Designing a nanobody against L-2-amino-thiazoline-4-carboxylic acid hydrolase

The target is L-2-amino-thiazoline-4-carboxylic acid hydrolase from Streptoalloteichus hindustanus, and the binder is a nanobody. All structures and binding effects here are computed, and only experiments could confirm them.

Target sequence: MAEDTPDPVPTAIRHATERLRRYHRLRALHGASHARELMVREETANQAATLGPLLGADTLATGFARAVPILASLGLVVDFVDVSTGDEDAALELMITCTCLRAAEELGAAEREPVLCDVELAAACRALPVLSAQVLARQTDGRPCCVFRYARRRDANPGVASDPAVDGTHSDQGRGDHDE

Starting nanobody: QVQLQESGGGLVQAGGSLRLSCAASGGTDSIIATGWFRQAPGKEREFVAASIGYSGIGYYADSVRGRFTISRDNAKNTVYLEMNSLKPEDTAVYYCAAQRFEGDLTFGPESFGFWGQGTQVTVSS

Structure prediction before any mutation:
């Protein structure tokens, strides 16, 4: 029974299609690098608003998991898995619904450029500097799902880390060779 | 530490159905995929299907897509493979396998660190 929603494209895919069309337009006018930078700037506030509150949880995996039902309601199938270590609080995002591929299909384009994911990850890290992110696998490269790794140091609480003031706790007295 | 126990194999006529189960125990935290491989006599072990993440998103080899369905019951740490429209060429030993994340997600057998003992599926004409 695979007929429950013969409906139009899911909301998240409609939005991705509009963003990909905009990327193609901006690329034609300004080149790929400039187009990506403009889209990162535009996306930064959205990432701050959507991901920022989730960083209040004890771990990234727990916080990000709160978004799973909302993303599912928009048509995105995603999971988060805790891969923390002693030094890092880390989560994998496992995304089956590749918005870049689905948007390209909607536009009738053959290109499989992962621009939307790249923009979103770059914007997230710009909006939330405590957070690092990296792509470990892409469906645009033929992998079964996209895998993104997010991380923050375990001593990087949601509050603002001061420049040198916080060093005292994790510099340890034995690290006096900081490029003296 | 992770132990996998398959069940549900057997003999079935072509066109029939079977359901395999894979119960996991031990340190299953950080398992990102649990799935099935199969090996027919004289052939290499080949990927069949995997349940990815906690939501159990299914990924399938082309030869079984549309006929096999993978699902999971997180409360029981169990993954199921529902095999429908079985063909004689589906005859094989089926192995449950699980993968922790180790920096990449691929579905070759070398990426799966935990294996069950296998269960025989035989499809007769």
């Amino acid at each position: 029974m695979a007929e429950d929603t013969p409906d139009p494209v899911p909301t998240a895919i409609r939005h991705a299609t509009e963003r990909l069309r905009r990327y193609h337009r901006l690329r034609a006018l300004h080149g790929a690098s400039h187009a990506r930078e403009l889209m990162v700037r535009e996306e930064t506030a959205n990432q701050a608003a959507t991901l920022g509150p989730l960083l209040g949880a004890d771990t990234l995996a727990t916080g990000f998991a709160r978004a799973v039902p909302i993303l599912a309601s928009l048509g995105l199938v995603v999971d988060f898995v805790d891969v923390s270590t002693g030094d890092e609080d880390a989560a994998l995002e496992l995304m089956i619904t590749c918005t870049c591929l689905r948007a390209a299909e909607e536009l009738g384009a053959a290109e499989r450029e992962p621009v939307l994911c790249d923009v979103e990850l770059a914007a997230a890290c710009r909006a939330l500097p405590v957070l690092s992110a990296q792509v470990l696998a892409r469906q645009t490269d033929g992998r079964p799902c996209c895998v993104f790794r997010y991380a923050r140091r375990r001593d990087a609480n949601p509050g603002v880390a001061s420049d040198p003031a916080v060093d005292g706790t994790h510099s340890d007295q034995g690290r006096g060779d900081h490029d003296e | 530490q992770v132990q996998l126990q398959e069940s549900g194999g057997g003999l079935v006529q072509a066109g029939g159905s079977l359901r395999l189960s894979c119960a996991a125990s031990g340190g299953t935290d950080s398992i990102i995929a649990t799935g099935w491989f199969r090996q027919a006599p004289g052939k290499e072990r080949e990927f069949v299907a995997a349940s990815i993440g906690y939501s159990g998103i299914g990924y399938y080899a082309d030869s079984v897509r549309g006929r096999f369905t993978i699902s999971r019951d997180n409360a029981k740490n169990t993954v199921y493979l529902e095999m429908n429209s079985l063909k004689p060429e589906d005859t094989a030993v089926y192995y449950c396998a699980a993968q922790r994340f180790e920096g990449d997600l691929t579905f070759g057998p070398e990426s799966f660190g935990f294996w069950g003992q296998g269960t025989q599926v035989t499809v007769s004409s």

Numbering runs sequentially along each chain, with no antibody scheme. The nanobody starts against a largely hydrophobic set of strands and neighbouring loops. In CDR1, I32 rests on target V81. In CDR2, Y54 and S55 hydrogen-bond to target D79, while I52, I57 and Y59 cover target L94, V77, I96 and P144. In CDR3, F101, L105 and F107 meet target L92, L136, V147 and P144, and D104 forms a salt bridge with target R143.

Each mutant is made from, and compared with, the best design so far, called the reference. Mutations are always in the binder.

1. True or false: Y to F at position 59, F to M at 101 and G to F at 103 would boost affinity. False; predicted affinity goes down. Binder Y59 lies on target P144 and F101 on target L92 and L136, while G103 only grazes L136. The mutant cannot be placed reliably, so the cause is unclear.

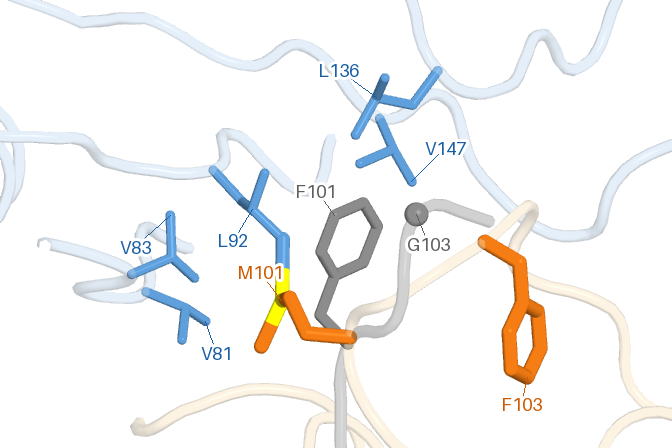
F to M at 101 and G to F at 103 near target L92 and L136, with old side chains gray, new ones orange and target residues blue. Here and below, any dashes link polar atoms that lie close in one sampled model; the text follows the consensus of the predictions, so the two can differ.

2. What does S to R at position 55 do to affinity? It raises it, by prediction. Arginine keeps the backbone hydrogen bond to target D79, replaces serine's side-chain bond with a salt bridge and reaches target V68. Binder Y54 also gains a bond to the target's D82 backbone. Length and positive charge probably both suit this spot, and the mutant becomes the reference.

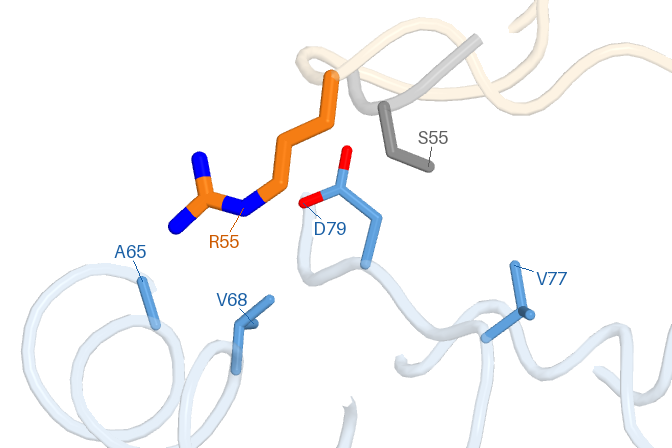
S to R at 55, with target V68, V77 and D79.

3. Is Y to G at position 54, with L to F at 105, an upgrade? No, it is a predicted downgrade. Glycine keeps the backbone bond to target D79 but loses tyrosine's contacts with target V81 and D82. Binder F105 adds target C145 to its V147 contact but loses a backbone bond to target R143. Either mutation could be responsible.

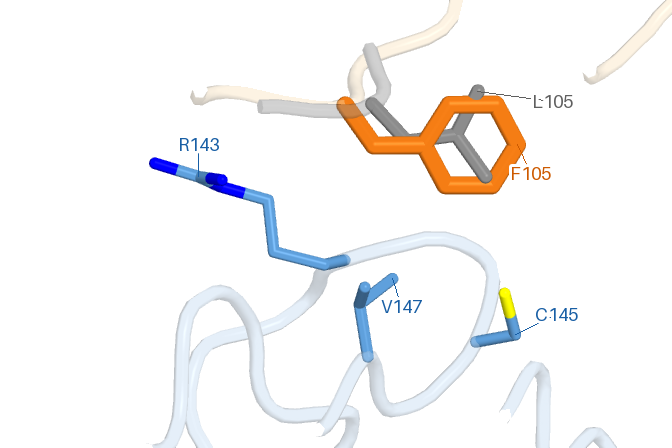
L to F at 105, with target R143, C145 and V147.

4. What are G to E at position 53, I to P at 57 and Y to H at 59 likely to do to binding? They are predicted to diminish it sharply, and no dependable pose emerges. Binder G53 sits close to target D79, where glutamate might be repelled. Proline could distort CDR2 where I57 covers target V77, V78 and I96, and histidine alters the ring on target P144.

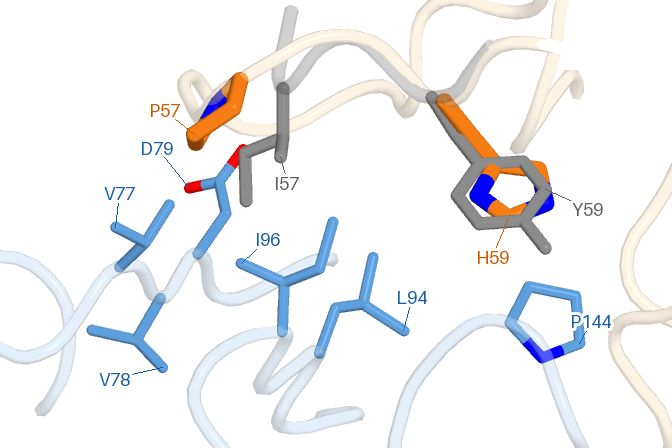
I to P at 57 and Y to H at 59, laid onto the reference pose near target V77, I96 and P144.

5. Does Y to W at position 54 weaken or strengthen binding? It weakens it in the model. Tyrosine rests on target V81 and bonds to target D79 and D82. The larger tryptophan may fit this strand poorly, though the mutant's pose is too uncertain to tell.

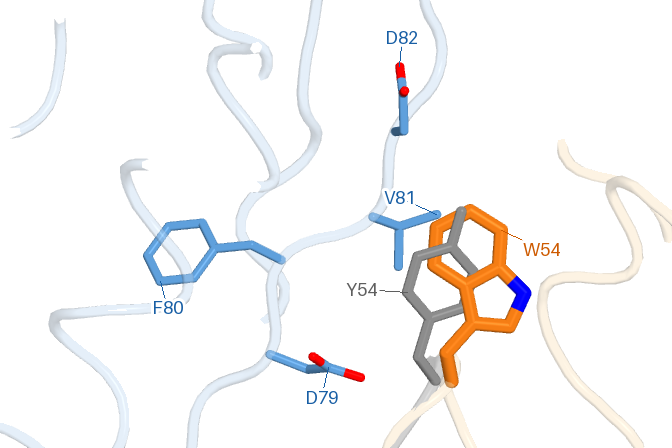
Y to W at 54, with target D79, V81 and D82.

6. How does T to W at position 106 change affinity? The prediction is that it rises. Threonine hardly reaches target R143, whereas tryptophan lies against it, and aromatic rings pair well with arginine. That seems to outweigh the loss of binder L105's backbone bond to R143. This mutant is the new reference.

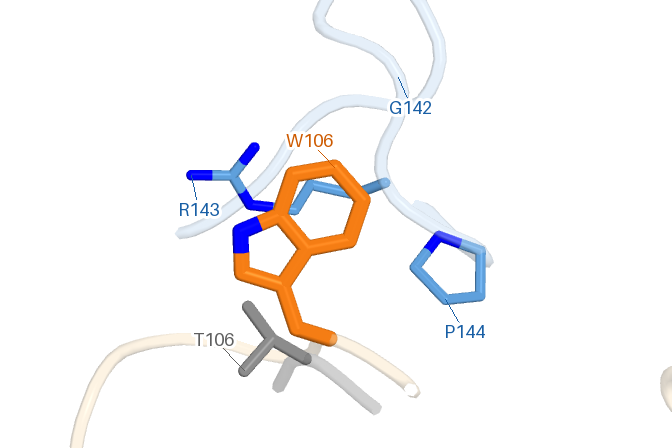
T to W at 106, with target G142, R143 and P144.

7. True or false: I to F at position 32, with L to F at 105, would boost affinity. True; computed affinity climbs substantially. Binder F32 keeps target L94 and adds C145, while F105 spreads from target V147 onto L136 and A137. Binder F101 shifts from L136 toward target V81, and D104 trades its salt bridge with target R143 for a backbone bond. The new rings probably fill the hydrophobic surface more completely, and both are carried forward.

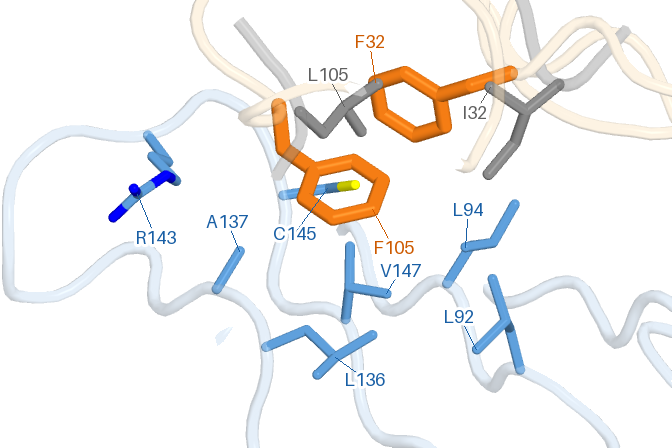
I to F at 32 and L to F at 105, with target L94, L136, A137, C145 and V147.

8. What does I to Y at position 52, with Y to W at 54, do to affinity? It lowers the predicted affinity a great deal. Binder I52 makes only glancing contact, whereas Y52 presses on target I96, P144 and C145 and bonds to the P144 backbone. Binder W54 leaves target V81 to lean on D79. The added contacts do not explain the drop, although W54 has already fared poorly alone.

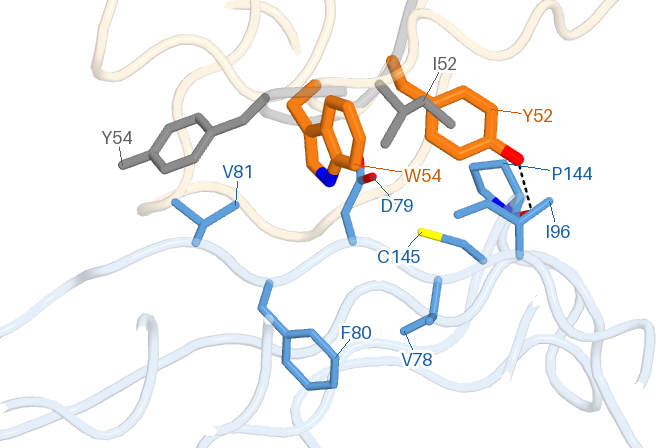
I to Y at 52 and Y to W at 54, with target D79, V81, I96, P144 and C145.

9. Is the combination of Y to D at position 54, I to Y at 57 and F to T at 101 an upgrade? Yes, a predicted one. Binder D54 gives up target V81 but keeps the backbone bond to D79, and Y57 covers target V77 and I96 without V78. The smaller T101 leaves target V81 and L94 for V83 and stays on L92, perhaps making room for binder F105, which now reaches L92 too. Credit cannot be divided, and all three enter the reference.

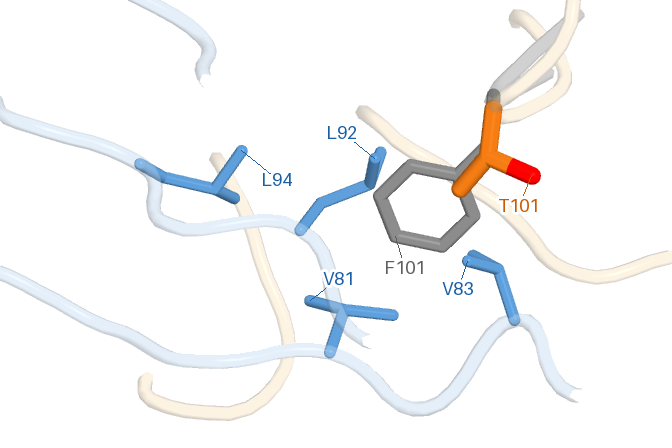
F to T at 101, with target V81, V83, L92 and L94.

10. What are Y to K at position 59 and F to M at 105 likely to do to binding? They are expected to diminish it greatly. Lysine swaps packing on target P144 for a bond to its backbone, and binder I52 picks up target C145. Methionine holds target A137 and V147 but loses L92 and L136, a plausible source of the decline.

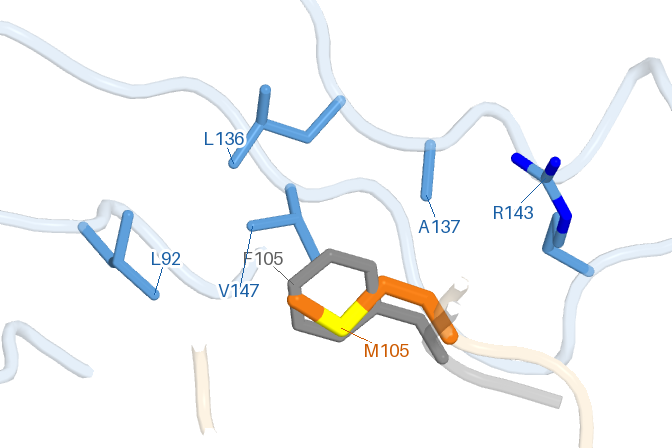
F to M at 105, with target L92, L136, A137 and V147.

11. Do D to K at position 54, R to E at 55 and F to L at 105 weaken or strengthen binding? They weaken predicted binding severely, leaving no credible pose. Glutamate would put a negative charge beside target D79, leucine offers less surface to the target's hydrophobic patch, and lysine reverses the charge at 54. Their effects cannot be separated.

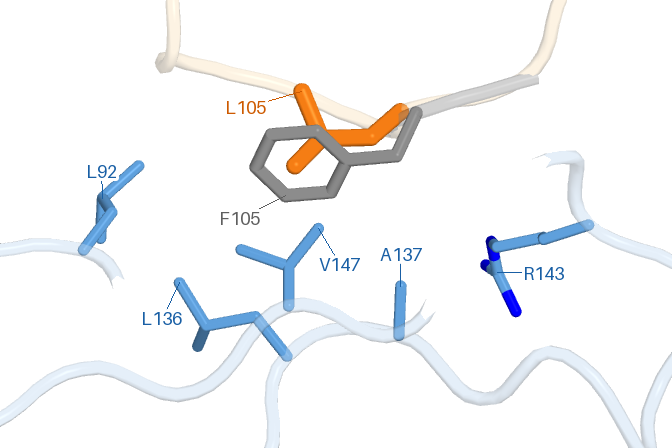
F to L at 105, laid onto the reference pose near target L92, L136, A137 and V147.

12. How does D to P at position 54, with D to G at 104, change affinity? It leaves the computed affinity about the same, so the reference stands. Proline, which has no backbone NH, loses the bond to target D79 but nestles against D79 and V81. Glycine keeps the backbone bond to target R143. Neither aspartate side chain appears essential.

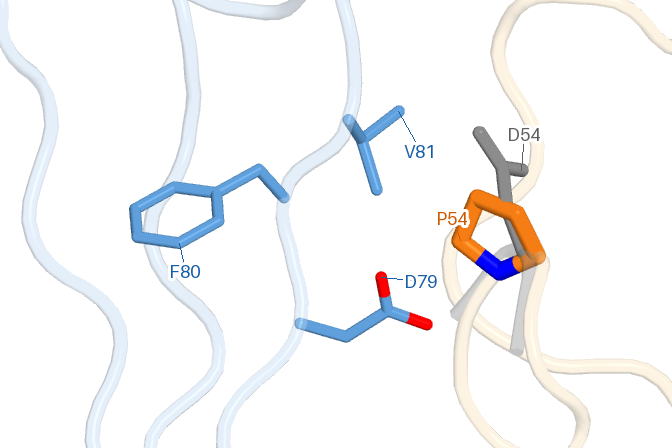
D to P at 54, with target D79, F80 and V81.

13. True or false: Y to D at position 59 would boost affinity. False; predicted affinity stays about level. Tyrosine lies on target P144 and aspartate merely brushes it, so that packing seems to add little. The reference keeps Y59.

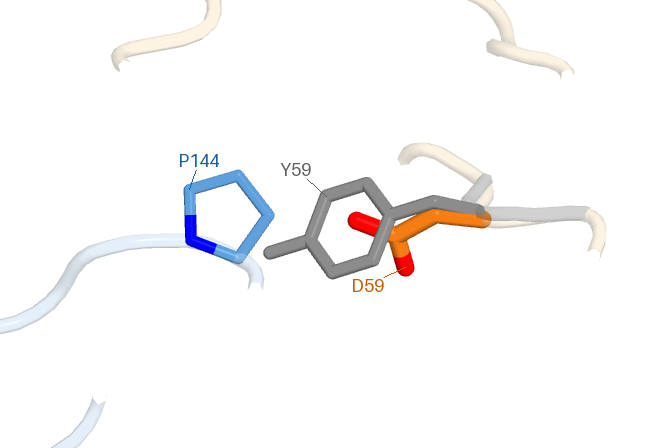
Y to D at 59, with target P144.

14. What does F to V at position 32 do to affinity? It lowers the estimate steeply. Valine loses the ring's contacts with target L94 and C145 and only skims V81, while binder Y57 gains target D79. Being hydrophobic is apparently not enough here without reach.

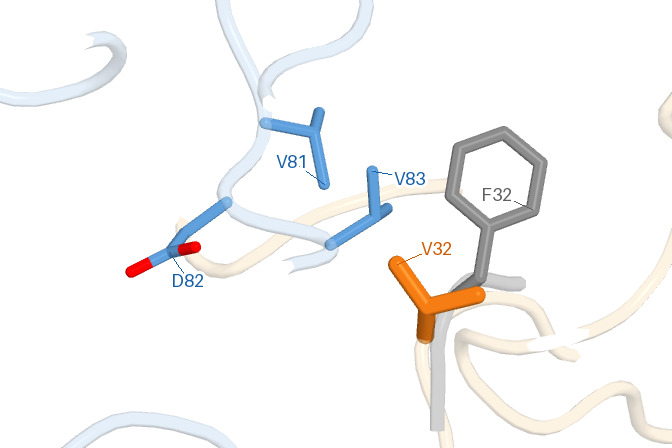
F to V at 32, with the old binder laid onto the new pose near target V81, D82 and V83.

15. Is F to D at position 32 an upgrade? No, it is a large predicted downgrade, with no settled pose. Aspartate removes the ring from target L94 and C145, and burying a charge on this nonpolar surface is probably costly.

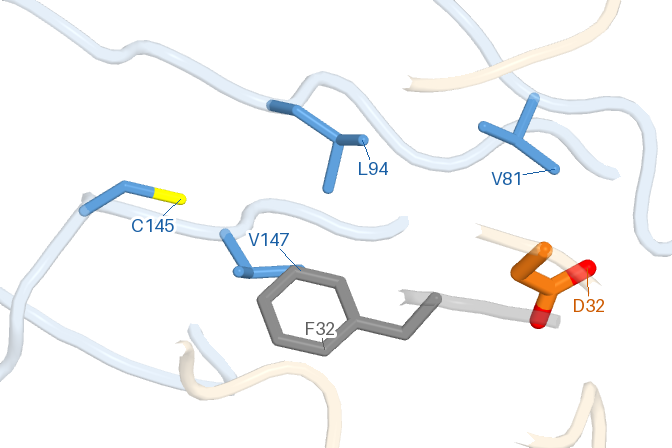
F to D at 32, with target V81, L94, C145 and V147.

16. What is F to A at position 105 likely to do to binding? It is predicted to diminish it drastically, and the binder's placement becomes uncertain. A methyl group presumably cannot span target L92, L136, A137 and V147 as the ring does.

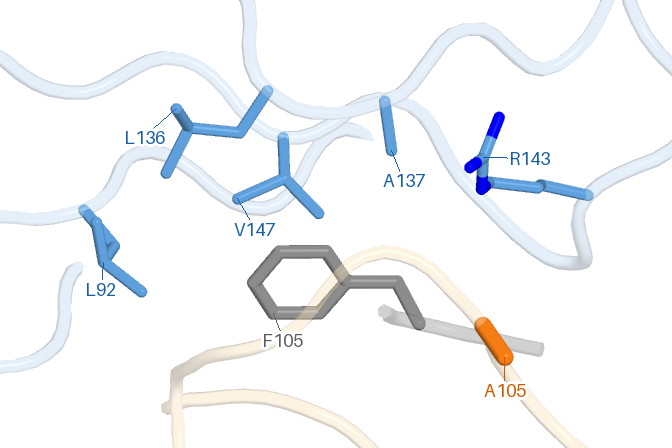
F to A at 105, laid onto the reference pose near target L92, L136, A137 and V147.

17. Does F to K at position 105 weaken or strengthen binding? Modelled binding is far weaker, again without a trustworthy pose. Lysine has length, but it lacks the flat face and would bring a charge to the same hydrophobic patch. Both shape and polarity seem to matter.

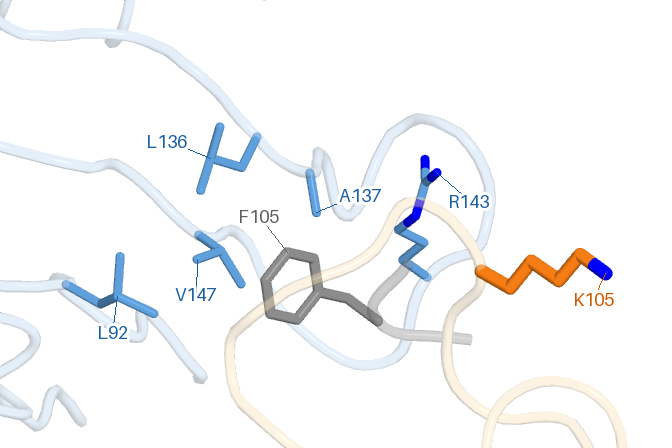
F to K at 105, laid onto the reference pose near target L92, L136, R143 and V147.

18. How do S to R at position 30, Y to S at 57 and F to S at 105 change affinity? Predicted affinity falls a long way, and the pose is unresolved. Binder S30 bonds to the target's D82 backbone, and Y57 covers target V77 and I96, so both contacts are at risk. Judging by alanine at 105, losing that ring might alone be enough.

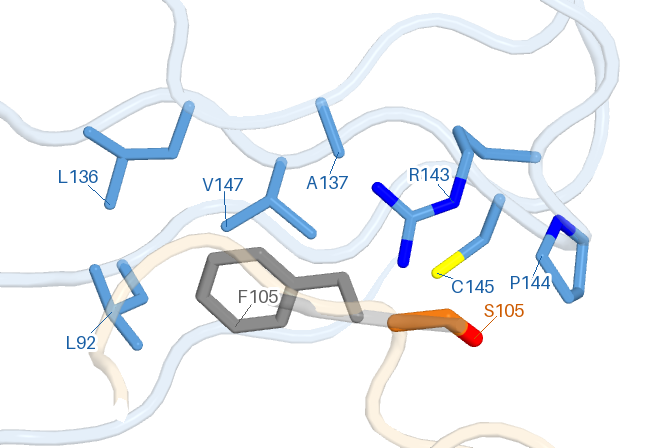
F to S at 105, with target L92, L136, A137 and V147.

The best design overall is mutant 9, which has a confidently modelled interface and is predicted to bind far better than the start. It carries F32, D54, R55, Y57, T101, F105 and W106.

Final nanobody: QVQLQESGGGLVQAGGSLRLSCAASGGTDSIFATGWFRQAPGKEREFVAASIGDRGYGYYADSVRGRFTISRDNAKNTVYLEMNSLKPEDTAVYYCAAQRTEGDFWFGPESFGFWGQGTQVTVSS

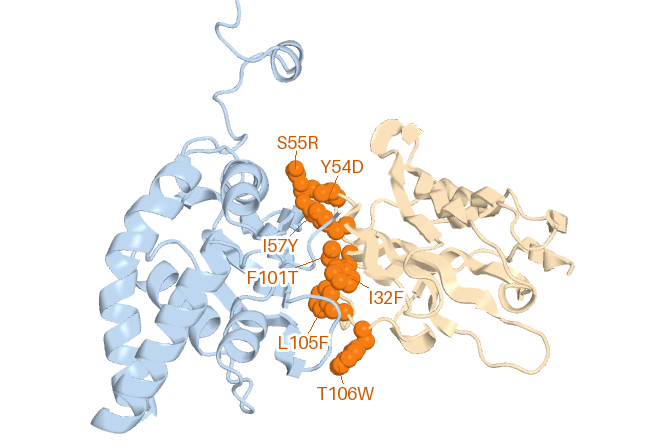
The final complex, with the target pale blue, the binder pale orange and side chains that differ from the start as orange spheres.

Above all, the predictions favor phenylalanine at binder position 32, on target L94 and C145, and at 105, across target L92, L136, A137 and V147. Smaller or charged replacements tested alone at either position are very costly. They also favor tryptophan at 106 against target G142 and R143, and arginine at 55 along target V68 and D79, although its salt bridge is absent from the final model.

Around these positions, backbone hydrogen bonds link binder 54 and 55 to target D79, and binder 104 to target R143. Y57 on target V77 and I96, and the small T101 on target V83 and L92, are supported only as a set with D54. Positions 59 and 104 look more forgiving. The predictions argue against tryptophan at 54 and, less firmly because other mutations accompany them, against tyrosine at 52, proline at 57 and glutamate at 53 or 55.